The target was a MoaD/ThiS family protein from Candidatus Bathyarchaeota, possibly one domain of the full protein. Its binding site was a largely hydrophobic strand surface, bordered by loops, short helices and the C-terminal tail.

Target sequence: MKMTISVKLVGAFRHFSGTEELELDSKVPTSVDALINELVKKVPEIEQSLIDRQLENPRPNALILVNGIEIGVLDGMETKIKDGDEIVLVPVVHGG

Starting minibinder, 92 residues: SQARIEELAREIRRLARKLAKAKTRKDQIYYLRQILKVLKQLQPELSGKPIGVRFLARDVINYVEKIINDGQPFKPRNMKMLLFSLAPMAAQ

A model of the two together, with the target as the first chain:
Amino acid sequence: MKMTISVKLVGAFRHFSGTEELELDSKVPTSVDALINELVKKVPEIEQSLIDRQLENPRPNALILVNGIEIGVLDGMETKIKDGDEIVLVPVVHGG
Amino acid sequence: SQARIEELAREIRRLARKLAKAKTRKDQIYYLRQILKVLKQLQPELSGKPIGVRFLARDVINYVEKIINDGQPFKPRNMKMLLFSLAPMAAQ
């Protein structure tokens, strides 16, 4: 049985990917971290804008909402993902 | 209208800065209430915008309501970054 996760892409992520949303449905991701890895495989065009490889402990260059809740107040990148979850990937503007 | 959207976007950024600098939960909730009021004025102006912007606005409103009404924890700096991302996307 496949797991279906809806991912909404806004701003720069929409621009580089060419789409506003997609479904990830061929894997059994159990965390936001696993989801991000699968997303980059499926849409390589967003990797450079999404992953800050200049940091020794890289984090996505994004704020991530799981069913409308920002993951920083959940379990961060280890937040569990289940079938039917909706993810919104929001580009981060550093500074300000 | 576009002018109205731009006005509301400026107000959201102003309030988001105040929210991030607030030192007490009471002050944070005060600014979140003002932000919510502006977001609710902004949301109907977004009907012609891309679906991703409309979804983000909906989700941010619901998140702010959970913080205010249900005591949902939040990180003020992350809320500021959400609002700083939403506002220019709404205004294009």

All complexes were modeled, and the binding outcomes drawn from them are predictions, not measurements. Each mutant of the binder was ranked against its parent, the best design up to that point, and was carried forward only where stated.

## Mutant 1: D59I+K66Q

In binder helix 3, Asp59 lay against target Gly68, and Lys66 against target Ile69. D59I+K66Q probably impaired binding. No reliable complex emerged, and neither change could be singled out.

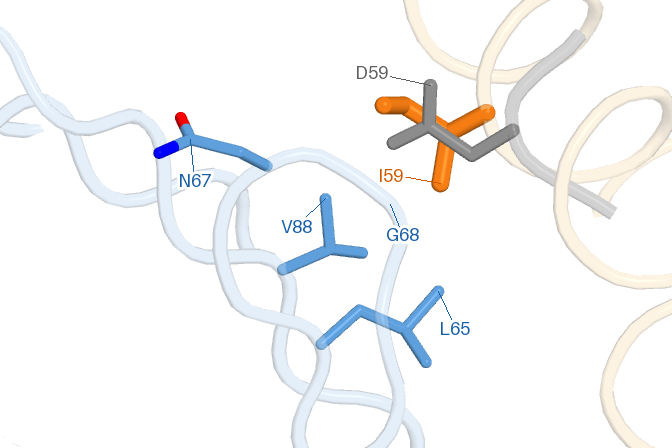
D59I near target Leu65, Asn67, Gly68 and Val88, with the old side chain gray, the new one orange and target residues blue. Only one of the repeated predictions is pictured each time, with dashes for its possible hydrogen bonds; the discussion ignores those that don't recur across predictions.

## Mutant 2: P50K+K66V

Binder loop residue Pro50 grazed target Arg14 and Glu20, while Lys66 met target Ile69. The predicted effect of P50K+K66V was to reduce binding. The mutant's placement was uncertain, leaving the loss unexplained.

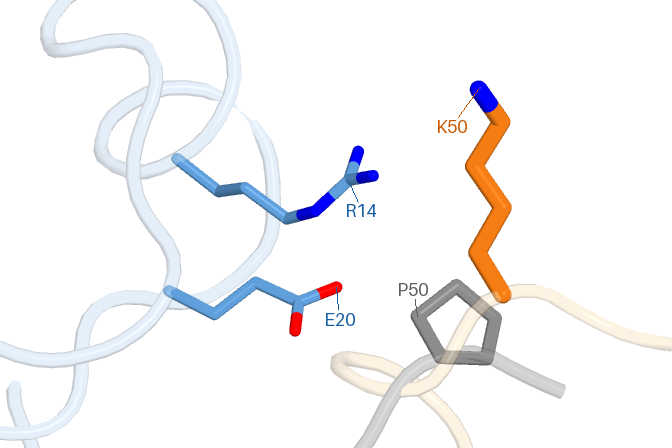
P50K near target Arg14 and Glu20.

## Mutant 3: Y63L+F74W

Binder Tyr63, in helix 3, rested on target Ile69 and Glu70, and loop residue Phe74 brushed target Val73. Y63L+F74W gave a weaker predicted binder than the parent. No dependable pose resulted; either losing the tyrosine ring or enlarging the loop residue could have been responsible.

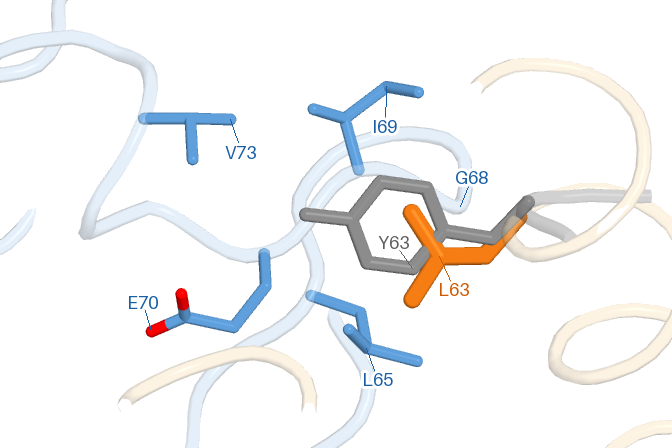
Y63L, laid onto the parent's pose, near target Ile69 and Glu70.

## Mutant 4: L82F

Leu82, in binder helix 4, sat against target Leu63, Leu65 and Val90. Of the parent and L82F, the better predicted binder was the parent. The mutant could not be placed reliably, perhaps because this hydrophobic patch lacked room for a rigid aromatic ring.

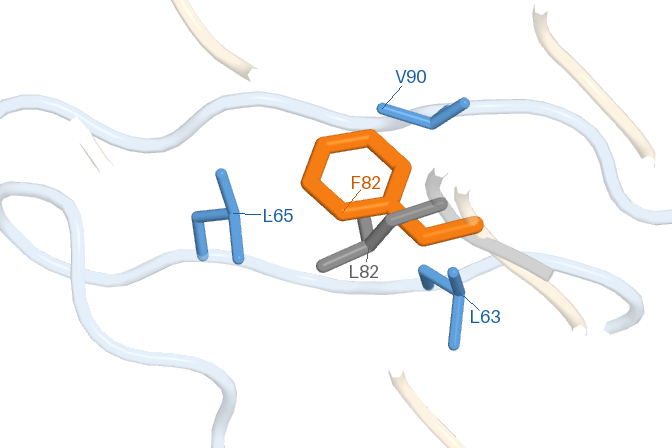
L82F near target Leu63, Leu65 and Val90.

## Mutant 5: N78S

Asn78, in binder helix 4, touched target Leu63 and hydrogen-bonded to target Glu70. N78S probably weakened binding. The model gave no trustworthy pose, but serine may have been too short to keep both contacts.

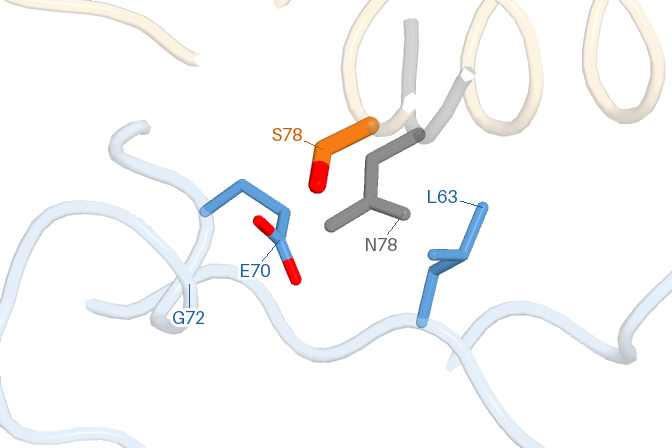
N78S near target Leu63, Glu70 and Gly72.

## Mutant 6: P76V

Pro76, in binder helix 4, made no lasting target contact. The computed effect of P76V was to improve binding, and the mutant became the parent. Valine made no lasting contact either, so any benefit was presumably indirect, perhaps through the local backbone shape.

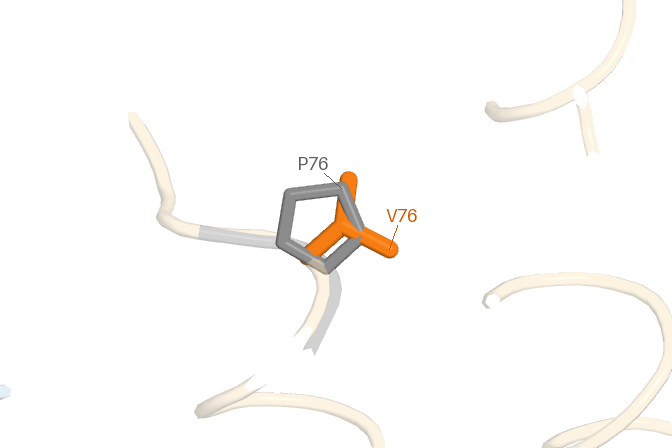
P76V, with no target residue near enough to draw.

## Mutant 7: I51N+M81K

Binder Ile51, in helix 3, touched target Glu20 and formed a backbone hydrogen bond with it; Met81, in helix 4, lay on target Leu63. I51N+M81K gave a stronger predicted binder and was carried forward. Asn51 added a side-chain hydrogen bond to target Glu20, while Lys81 reached target Gly96 as well as Leu63. Either could have helped. Elsewhere, binder Asp59 now lay near the similarly charged target Glu86.

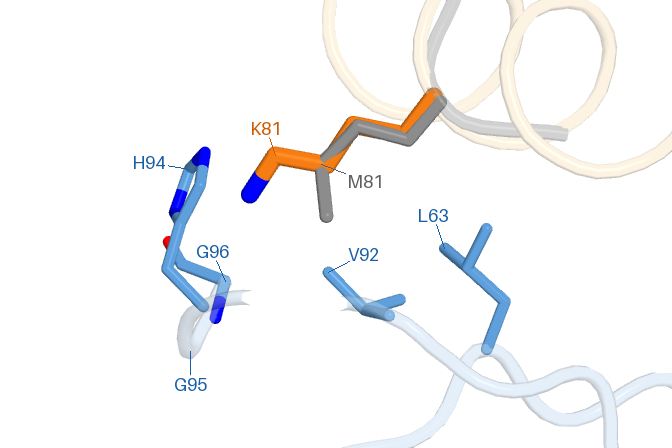
M81K near target Leu63 and Gly96.

## Mutant 8: G52D

Gly52, in binder helix 3, scarcely reached target Val10 and Glu20. Between the parent and G52D, the predictions favored the mutant, which became the parent. Asp52 contacted target Val10, hydrogen-bonded to the backbone of target Gly11 and formed a salt bridge with target Arg14. Its carboxylate apparently engaged polar partners that glycine, lacking a side chain, could not.

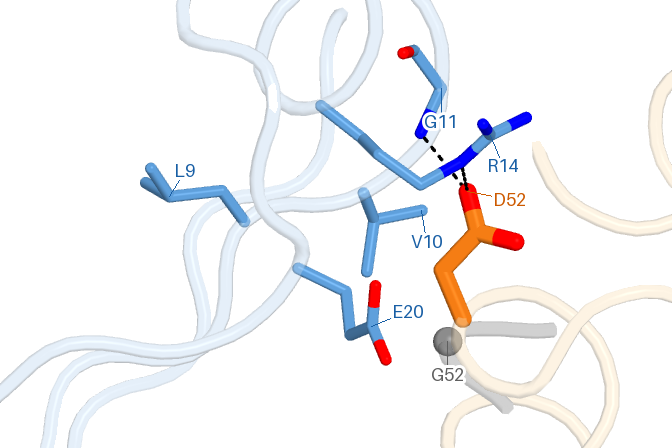
G52D near target Val10, Gly11 and Arg14.

## Mutant 9: S85L

Ser85, in binder helix 4, hydrogen-bonded to the backbone of target Pro91. S85L probably impaired binding. Leucine touched target Val90 and Pro91, but the hydrogen bond disappeared and binder Leu56 lost its contact with Val90. The added hydrophobic surface apparently did not compensate.

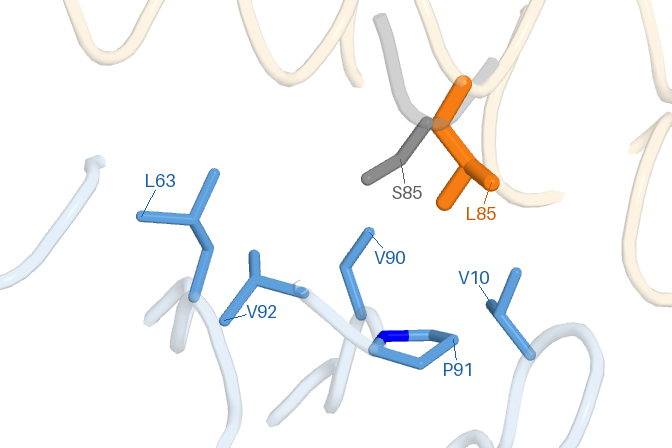
S85L near target Val90 and Pro91.

## Mutant 10: N51S

Binder Asn51 lay against target Glu20 and hydrogen-bonded to it. N51S did essentially nothing to predicted binding. Serine kept the hydrogen bond, suggesting that side-chain bulk mattered little here.

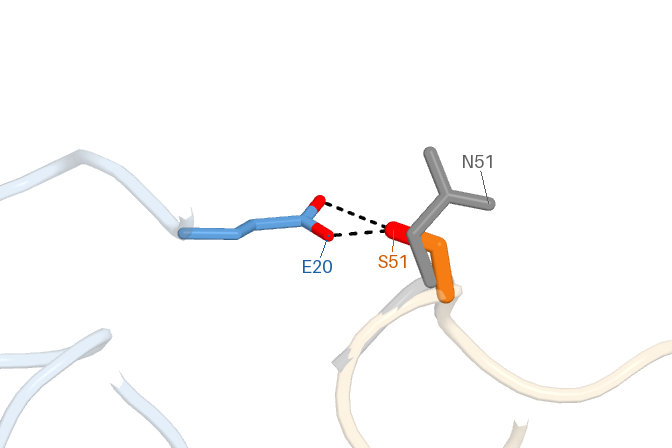
N51S near target Glu20.

## Mutant 11: D59V+P88S

Binder Asp59 sat near target Glu86, while Pro88, in helix 4, had no consistent contact. D59V+P88S produced a stronger predicted binder and became the parent. Val59 only grazed target Leu65, Ser88 met target Val93, and binder Phe55, Leu82 and Phe84 gained contacts. Relief of charge repulsion and removal of a helix-straining proline were both plausible causes, but were not tested separately.

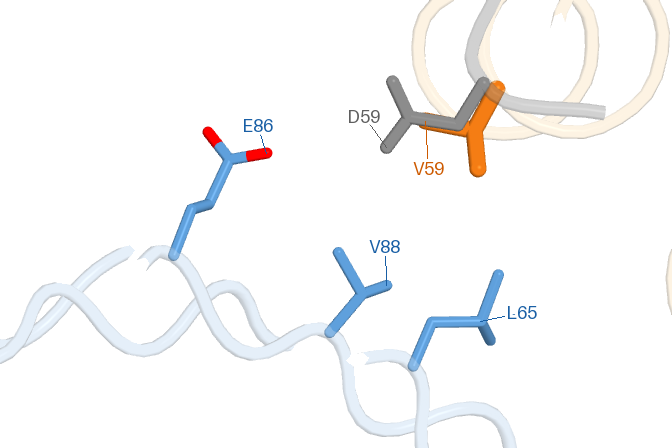
D59V near target Leu65, Glu86 and Val88.

## Mutant 12: N78I+K81D

Binder Asn78 hydrogen-bonded to target Glu70, Lys81 reached target Gly96, and both touched target Leu63. Of the parent and N78I+K81D, the parent was predicted to bind better. Both new residues still met Leu63, but the hydrogen bond and the Gly96 contact were lost. Either loss may have mattered, and aspartate may also have suited the nearby target C-terminus poorly.

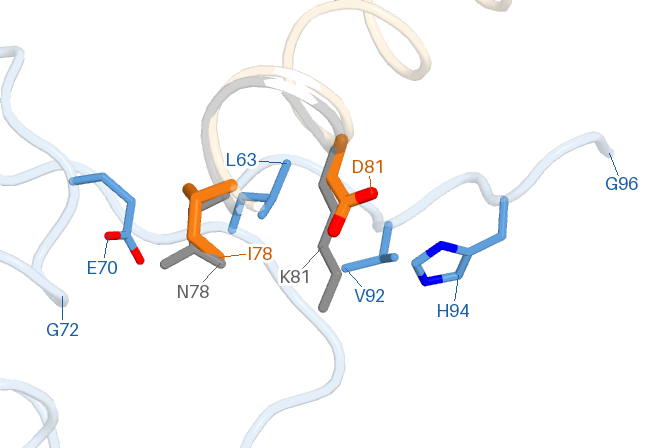
N78I+K81D near target Leu63, Glu70 and Gly96.

## Mutant 13: L56I

Leu56, in binder helix 3, rested on target Val90. L56I probably made no difference to binding. Isoleucine preserved the contact, suggesting that either aliphatic shape fitted.

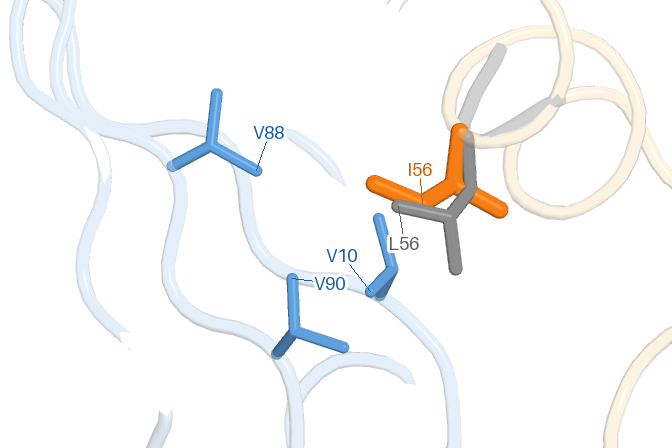
L56I near target Val10, Val88 and Val90.

## Mutant 14: D52N

Binder Asp52 engaged target Val10, Gly11 and Arg14. The predicted effect of D52N was to reduce binding sharply. Asparagine still touched Val10 and Arg14 but formed neither the salt bridge nor the Gly11 hydrogen bond, and binder Asn51 lost its bond to target Glu20. Because the two side chains are nearly the same size, the charge was probably decisive.

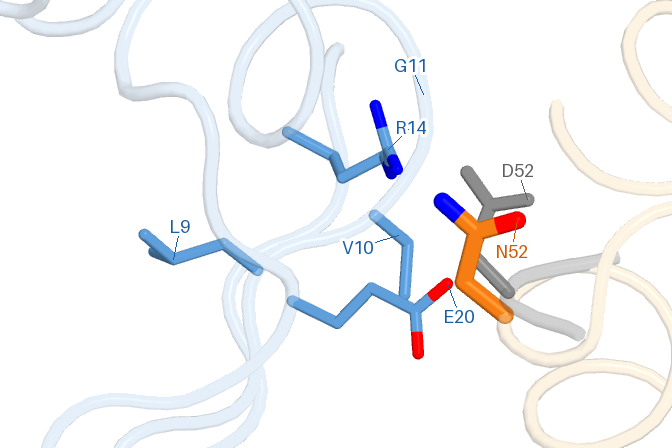
D52N near target Val10, Gly11, Arg14 and Glu20.

## Mutant 15: Y63F+K66E

Binder Tyr63 lay on target Ile69 and Glu70 and hydrogen-bonded to the latter's backbone; Lys66 now only skimmed target Asn67 and Ile69. Y63F+K66E gave a predicted binder comparable to the parent. Phe63 kept the packing without the hydrogen bond, and Glu66 remained peripheral, suggesting that neither the hydroxyl nor the positive charge was essential.

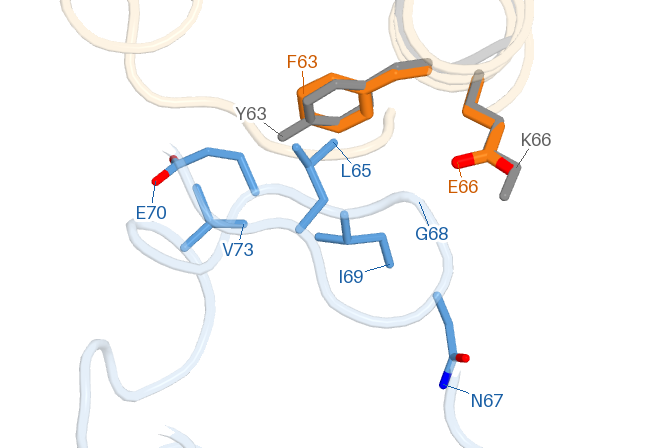
Y63F+K66E near target Asn67, Ile69 and Glu70.

## Mutant 16: N51K+L56M

Binder Asn51 hydrogen-bonded to target Glu20, and Leu56 touched target Val90. Between the parent and N51K+L56M, the better computed binder was the parent. Lys51 hardly reached Glu20, Met56 retained Val90, and binder Leu82 lost contact with target Leu65. The missing hydrogen bond or altered packing could explain the decline.

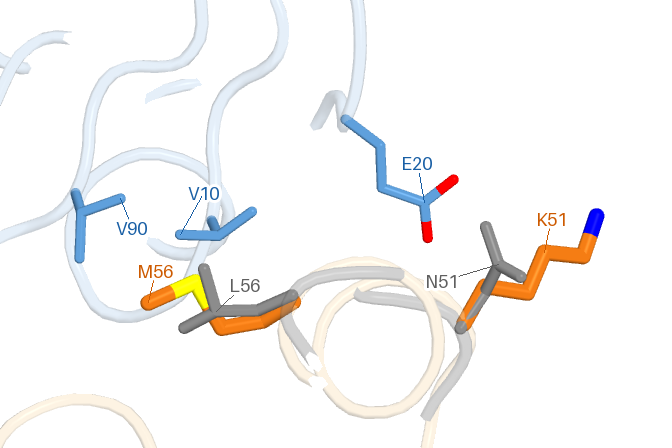
N51K+L56M near target Val10, Glu20 and Val90.

## Mutant 17: N51R

N51R replaced the binder asparagine that hydrogen-bonded to target Glu20. It probably left binding unchanged. Arginine formed a salt bridge with the same glutamate, apparently an even exchange.

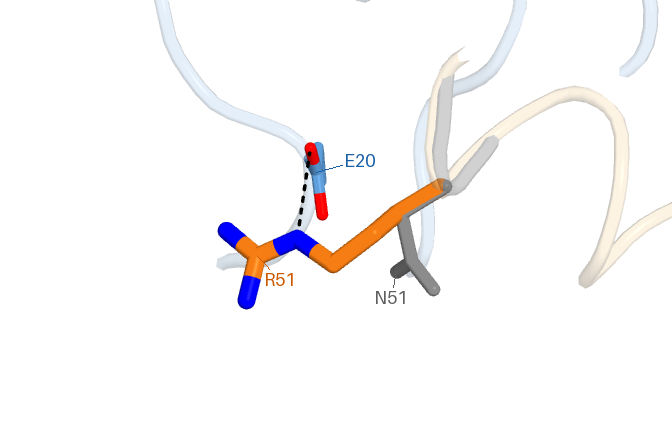
N51R near target Glu20.

## Mutant 18: D52W

D52W replaced the binder aspartate that bonded to target Gly11 and Arg14. Its predicted effect was a large reduction in binding. Tryptophan lay against target Val10, Gly11 and Arg14 without either polar bond, and binder Asn51 again lost its hydrogen bond. Bulk seemed a poor substitute for the carboxylate.

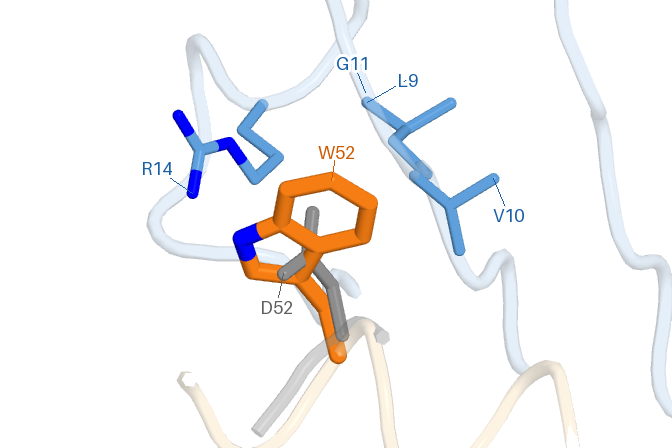
D52W near target Val10, Gly11 and Arg14.

## Mutant 19: K80H+M89H

In binder helix 4, Lys80 brushed target Gly95, and Met89 rested on target Val10 and Gly11. K80H+M89H was comparable to the parent in predicted binding. His80 made no stable contact, while His89 shifted to target Pro91, possibly offsetting the contacts it gave up.

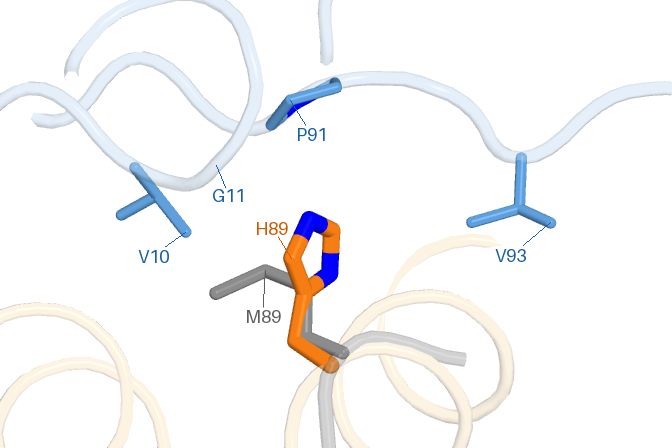
M89H near target Val10, Gly11, Pro91 and Val93.

## Overall best design

Mutant 11, carrying I51N+G52D+D59V+P76V+M81K+P88S, ranked highest. Its predicted binding was far better than that of the starting design, and its interface was modeled with confidence.

Final sequence: SQARIEELAREIRRLARKLAKAKTRKDQIYYLRQILKVLKQLQPELSGKPNDVRFLARVVINYVEKIINDGQPFKVRNMKKLLFSLASMAAQ

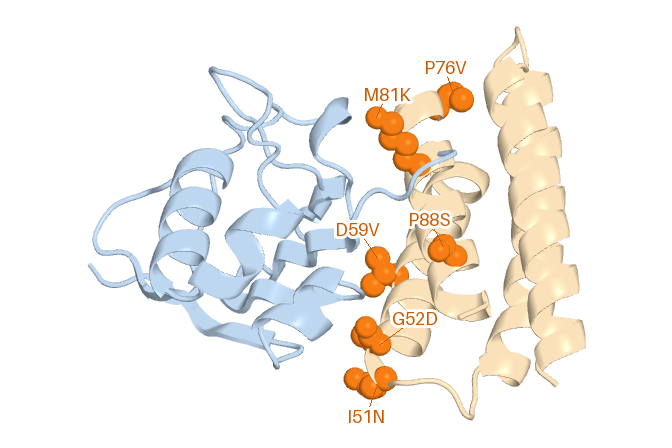
The final complex, with the target pale blue, the binder pale orange and side chains that differ from the start as orange spheres.

## What the target wants from a binder

The predictions most clearly favored aspartate at binder position 52, paired with target Arg14 and the Gly11 backbone. They also favored binder Asn78 and Ser85, hydrogen-bonded to target Glu70 and Pro91. At binder position 51, asparagine, serine and arginine served about equally as partners for target Glu20.

Between these polar contacts, binder Phe55, Leu56 (or isoleucine) and Leu82 covered the hydrophobic strands, and an aromatic ring at position 63 lay on target Ile69 and Glu70. Binder Val76 was favored over proline despite making no steady contact. Binder Val59, Lys81 and Ser88 were supported only as parts of paired changes.

The predictions argued most strongly against losing the carboxylate at binder position 52, and also against phenylalanine at 82, leucine at 85 and serine at 78. More tentatively, they disfavored acidic binder residues beside target Glu86 or the target's C-terminus.